Designing a minibinder for a Mesorhizobium DUF982 protein

How can a binder cover a greasy patch that has charged neighbours? The site on this DUF982 domain-containing protein, from an unclassified Mesorhizobium, mixes leucine and methionine with arginine and aspartate. Nonpolar side chains favor burial, while charged ones need water or a partner. All structures and binding changes here are computed predictions, not experimental observations.

Target sequence: MTALRRFERPVVVRVGRHSTERIVFDVNEAANILLRDLHRQTERRRVAMDACLQVLRGEAHPPAARRAFVAAALEPKILRSD

The starting binder, 94 residues long, is the first lead: DEERKRDAQLIAELEFDRAVYSALDEFEEEARRSGISESISEAFRRFLEKPRRRFYRYMERLARSGSASAPLSAARAAIAVLRALLEFFIRFLQ

1. Q: Binder Asp7 forms a salt bridge with target Arg5 and a hydrogen bond with Asn28, while binder Glu15 rests on target Leu53 and pairs with Arg57. Is the modelled binder improved by D7W and E15Y? A: It appears not; predicted binding worsens greatly, and no reliable complex emerges. Replacing both acids with bulky aromatics probably sacrifices charge pairing and may crowd the interface, though neither change can be blamed alone.

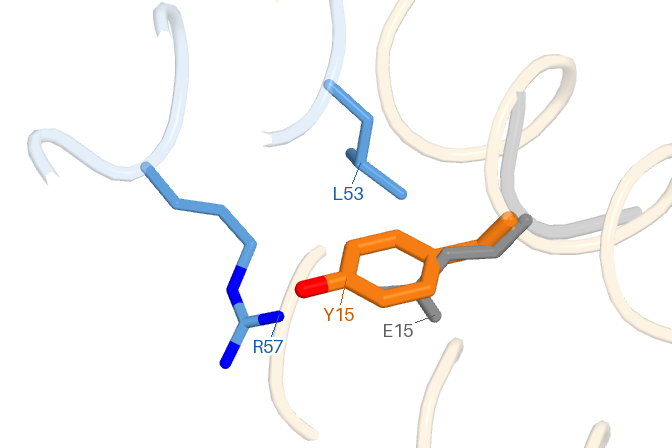
E15Y beside target Leu53 and Arg57, with the old side chain gray, the new one orange and target residues blue. Dashes in these pictures mark polar contacts in a single prediction; a bond that most other predictions lack is treated as absent in the text.

2. Q: Binder Asp17, in the first helix, pairs with target Arg45 and lies against Met49. Tell me if D17V compromises predicted binding. A: Yes, it is compromised. Valine keeps the Met49 contact but cannot form the salt bridge, which suggests that the charge is useful here. The starting design remains the current lead.

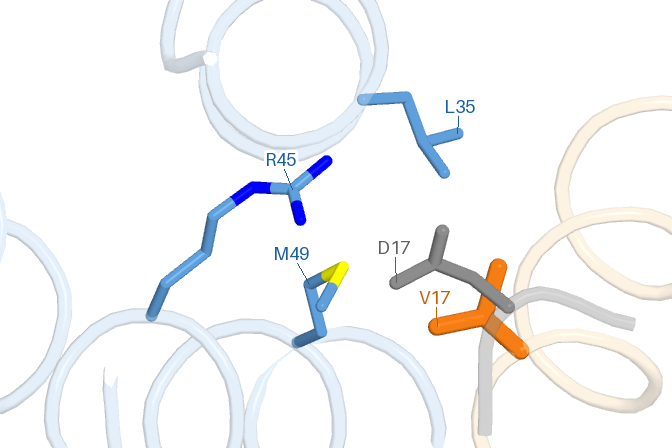
D17V with target Leu35, Arg45 and Met49.

3. Q: Binder Val20 has no lasting target contact, and binder Glu60 pairs with target Arg36. Could you check whether V20L with E60D gives the target a stronger predicted partner? A: No, a roughly equivalent one. Leu20 finds no steady contact either, and the shorter Asp60 still reaches Arg36, apparently preserving what matters. Elsewhere, binder Leu10 gains contact with target Ala31, and binder Tyr21 loses its hydrogen bond to target Arg45. Neither change is kept.

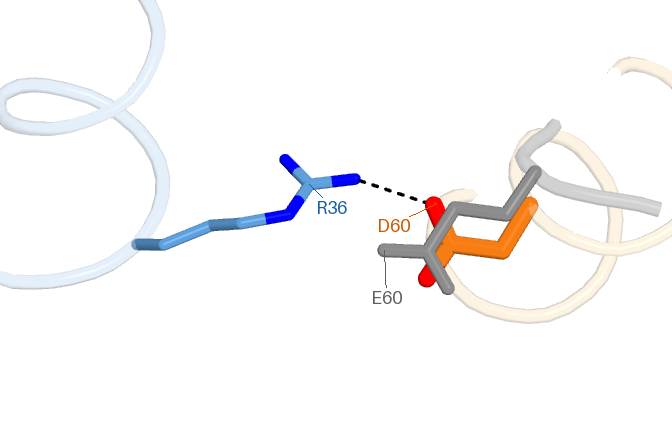
E60D with target Arg36.

4. Q: Binder Leu14 nestles against target Leu35, Met49 and Leu53, while the binder's own Arg45 only grazes target Gln41. Should L14M with R45M be avoided? A: Not necessarily; the pair is predicted to be neutral. Met14 keeps leucine's partners and adds target Ala31 and Cys52, so a flexible nonpolar chain seems to suit this patch too. Binder Met45 makes no steady contact, and binder Leu10 and Tyr21 show the same gain and loss as in the previous variant. The lead is unchanged.

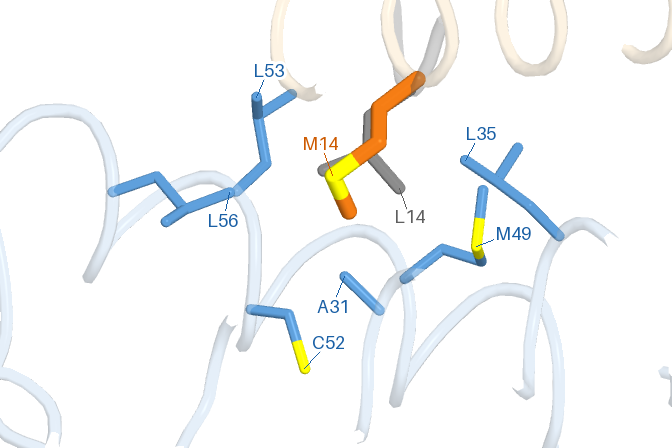
L14M among target Ala31, Leu35, Met49, Cys52, Leu53 and Leu56.

5. Q: Binder Arg18 forms a salt bridge with target Asp50 but also sits near the like charge of target Arg57. Is the modelled binder improved by R18L? A: It appears so. Leu18 packs against target Arg46, Met49 and Asp50, and binder Tyr21 now reaches Met49 too. Nonpolar packing and relief from repulsion probably outweigh the lost salt bridge; even charged residues offer carbon atoms to lean on. This variant becomes the current lead.

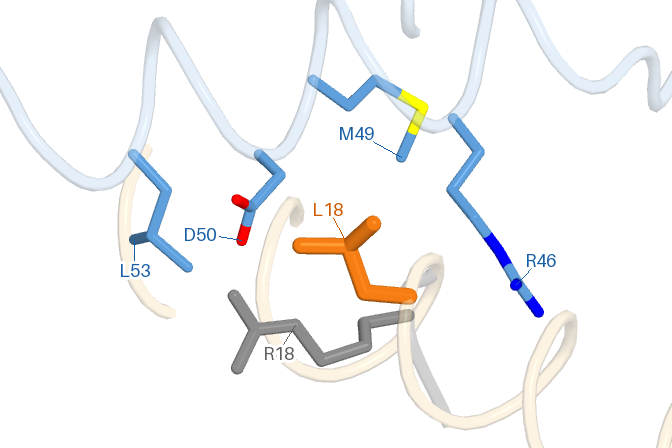
R18L with target Arg46, Met49, Asp50 and Leu53.

6. Q: Binder Leu18 lies against target Arg46, Met49 and Asp50, and binder Arg45 skims target Gln41. Tell me if L18A with R45P compromises predicted binding. A: Yes, the variant falls below the current lead. Ala18 only brushes Asp50, Pro45 has no steady contact, and binder Tyr21 loses Met49. Alanine may be too small to fill the space, but proline could also disturb the binder's second helix, so the cause is shared or uncertain.

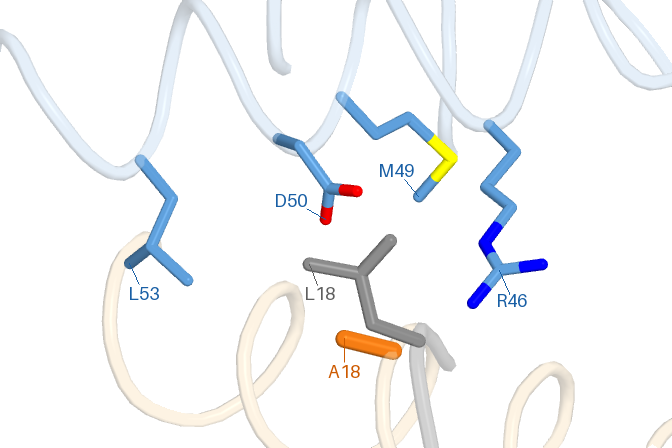
L18A with target Arg46, Met49, Asp50 and Leu53.

7. Q: Binder Glu3, near the start of the first helix, touches target Met1. Does E3R give the target a stronger predicted partner than the current lead? A: No, an equivalent one. Arg3 touches Met1 as well, and the sign of the charge seems to matter little at this edge. The change is not kept.

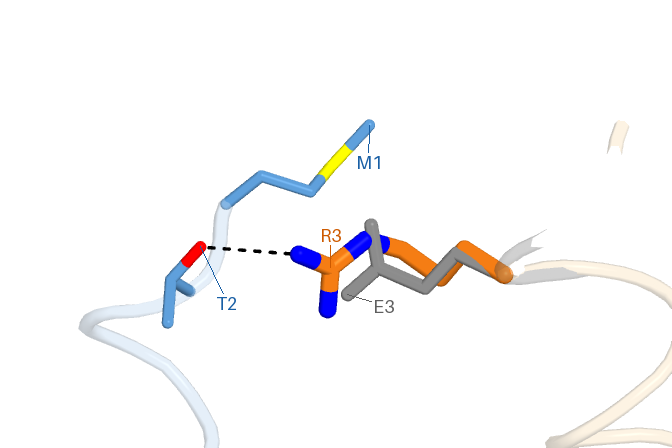
E3R beside target Met1 and Thr2.

8. Q: Binder Tyr21 packs against target Gln41, Arg46 and Met49, with hydrogen bonds to Arg45, Arg46 and the Thr42 backbone. Binder Arg45 lightly touches target Gln41. Should Y21H with R45H be avoided? A: Not necessarily; predicted binding is about the same. His21 retains only the packing on Gln41 and Arg46, and binder His45 still grazes Gln41. Binder Leu24 gains packing on Gln41, while binder Asp25 loses its salt bridge to target Arg46. The contacts do not explain why these losses cost so little. The lead stays.

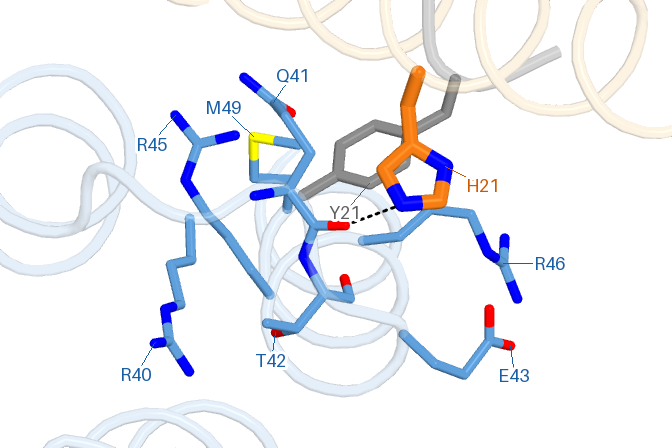
Y21H with target Arg40, Gln41, Thr42, Glu43, Arg45, Arg46 and Met49.

9. Q: Binder Asp7 pairs with target Arg5 and hydrogen-bonds to Asn28. Is the modelled binder improved by D7S? A: It appears not; little changes, and the lead stays. Ser7 gives up both interactions and just brushes target Leu56. Water may compensate for those polar contacts. The large drop in the first variant therefore seems unlikely to come simply from losing this acid.

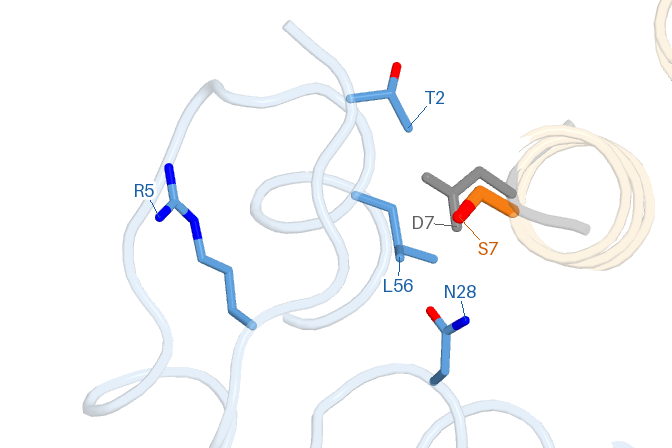
D7S with target Thr2, Arg5, Asn28 and Leu56.

10. Q: Binder Leu14 sits on target Leu35, Met49 and Leu53, and binder Arg52 lies near the like charge of target Arg45. Tell me if L14K with R52S compromises predicted binding. A: Yes, severely. The binder adopts a different pose, with Lys14 paired to target Asp50 and Ser52 making no steady contact. Burying a charge on the greasy patch is probably too costly, although this pair does not isolate the lysine. Both changes are dropped.

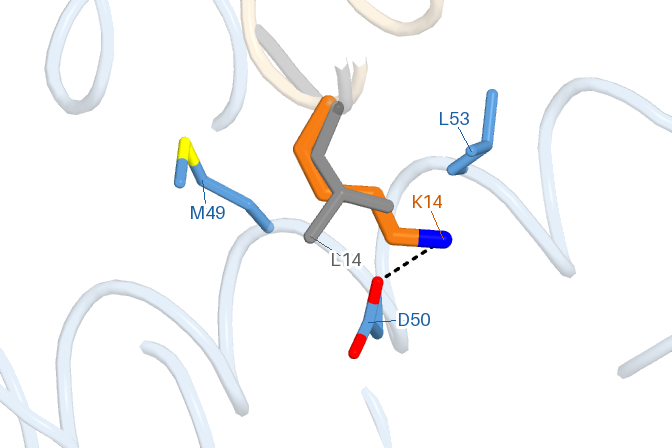
L14K with target Met49, Asp50 and Leu53, the old binder laid onto the new pose.

11. Q: In the current lead, binder Leu24 just reaches target Gln41, and binder Tyr56 just reaches target Leu35. Could you check whether L24H with Y56F gives the target a stronger predicted partner? A: Yes, a stronger one. His24 still only grazes Gln41, while Phe56 packs against Leu35. Removing the hydroxyl may let the ring settle onto this nonpolar neighbour, but neither change is tested alone. Both join R18L in the new lead.

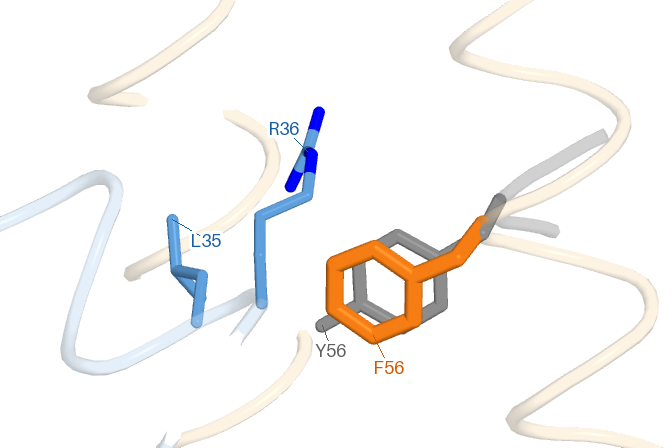
Y56F with target Leu35 and Arg36.

12. Q: Binder Val20 now makes glancing contact with target Gln41. Should V20I be avoided? A: Not necessarily; it is neutral in the prediction and is not kept. Ile20 touches Gln41 just as lightly. As with the earlier leucine, a little more nonpolar bulk seems to find nothing to fill.

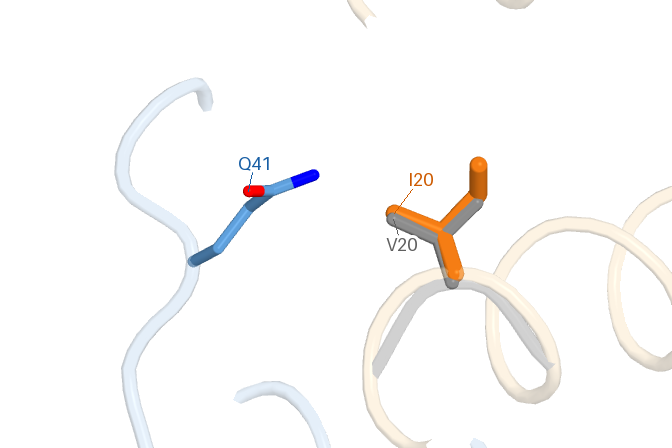
V20I beside target Gln41.

13. Q: Binder Glu15 contacts target Leu53 and pairs with Arg57, and binder Leu18 packs against target Arg46, Met49 and Asp50. Is the modelled binder improved by E15A and L18P? A: It appears not; predicted binding worsens sharply, with no trustworthy pose. Proline may distort the main binding helix, and alanine cannot form the salt bridge. Their effects cannot be separated, and the lead stays.

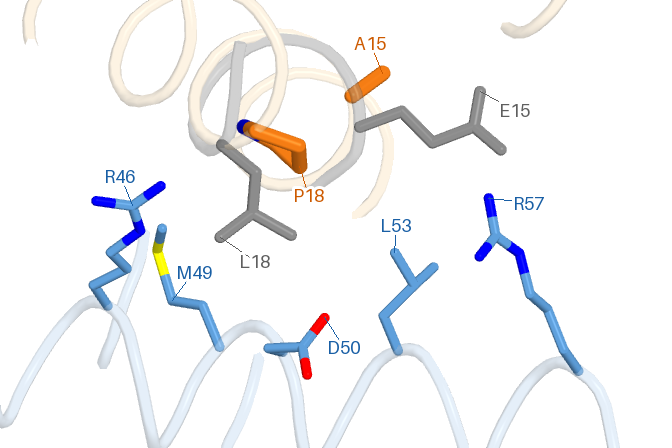
L18P and E15A with target Arg46, Met49, Asp50, Leu53 and Arg57, the variant laid onto the earlier design's pose.

14. Q: Binder Leu14 is now surrounded by target Ala31, Leu35, Met49, Cys52 and Leu53. Tell me if L14R compromises predicted binding. A: Yes, greatly, and no dependable complex is found. This change stands alone, so the loss belongs to position 14. Together with the methionine and lysine variants, it suggests a pocket that accepts nonpolar chains and rejects positive charge. Leu14 stays.

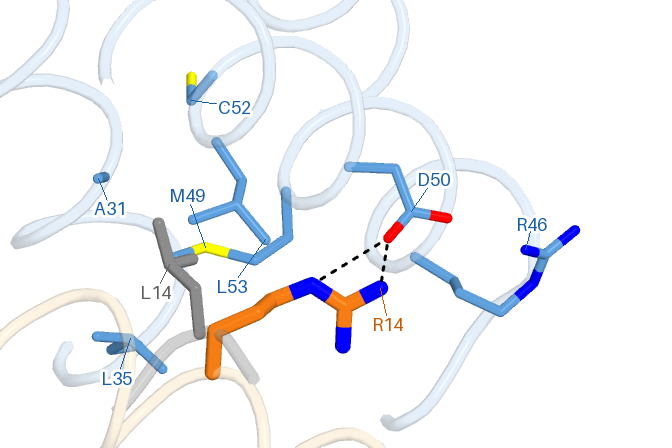
L14R with target Ala31, Leu35, Arg46, Met49, Asp50, Cys52 and Leu53.

15. Q: Binder Ser65, in the second helix, has no lasting target contact. Does S65R give the target a stronger predicted partner? A: No, an equivalent one. Even the long Arg65 finds no partner, presumably because it lies too far from the interface. The change is not kept.

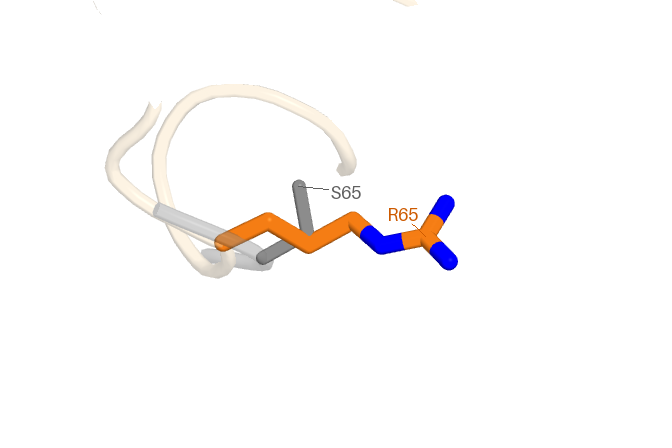
S65R, with no target residue close enough to draw.

16. Q: Binder Ser39 and Tyr58, both in the second helix, make no steady contact with the target. Should S39R with Y58E be avoided? A: Not necessarily; the pair is computed to be neutral. Arg39 and Glu58 also stay clear of the target, so their charges probably have little influence on it. The lead is unchanged.

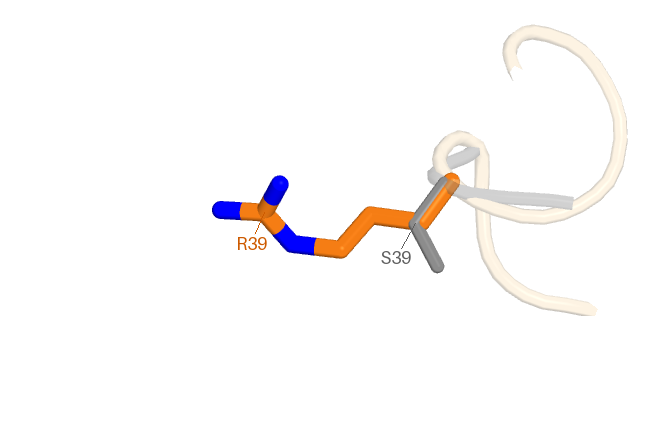
S39R, with no target residue near enough to show.

17. Q: Binder Tyr58 and the loop residue Ser67 both lack steady target contacts. Is the modelled binder improved by Y58E with S67Q? A: It appears not; predicted binding holds about level. Neither new side chain engages the target. Binder Tyr21 trades its hydrogen bond with the target Thr42 backbone for packing and a hydrogen bond with Glu43, and binder Asp25 loses its bridge to target Arg46. These shifts may offset each other, and the changes are not kept.

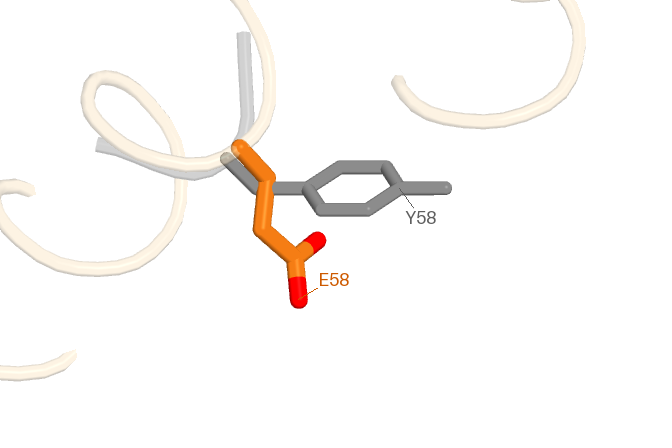
Y58E, with no target residue within drawing range.

The best design overall is variant 11, which carries R18L, L24H and Y56F. Its modelled interface is confident, and it is predicted to bind far better than the starting design.

Final sequence: DEERKRDAQLIAELEFDLAVYSAHDEFEEEARRSGISESISEAFRRFLEKPRRRFFRYMERLARSGSASAPLSAARAAIAVLRALLEFFIRFLQ

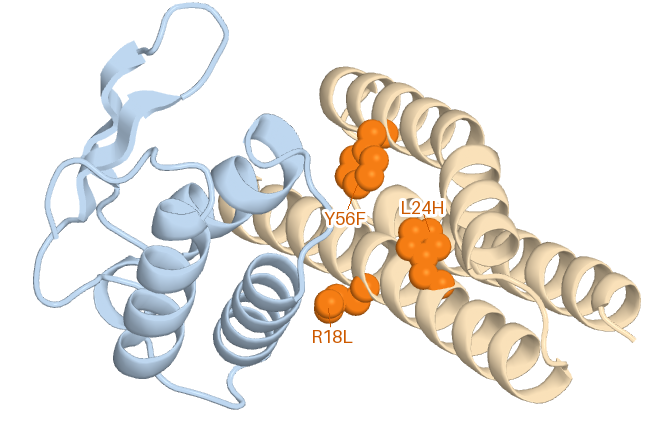
The whole final complex, with the target pale blue, the binder pale orange and side chains that differ from the start as orange spheres.

The predictions favor a binder whose first helix lays nonpolar side chains across target Leu35, Met49, Leu53 and Leu56. Binder position 14 anchors this face with leucine or methionine, alongside Leu10 and Ile11, which are never varied. Position 18 favors leucine over arginine. From the second helix, Phe56 adds packing on target Leu35, though its predicted benefit is seen only together with His24.

Around this core, the predictions favor acids facing the target's arginines. The evidence is clearest for binder Asp17 with target Arg45. Binder Glu13, Glu15 and Asp25 pair with target Arg36, Arg57 and Arg46 respectively, but none is changed alone. Binder Asp7 can give way to serine, and histidine is tolerated in place of Tyr21 when paired with R45H. The changes tried away from the interface offer no predicted gain.

The predictions argue against positive charge at binder position 14 and against swapping Asp17 for valine. With less certainty, since these come only in paired changes, they also discourage proline within the helices, alanine at position 18, and bulky aromatics at positions 7 and 15 together.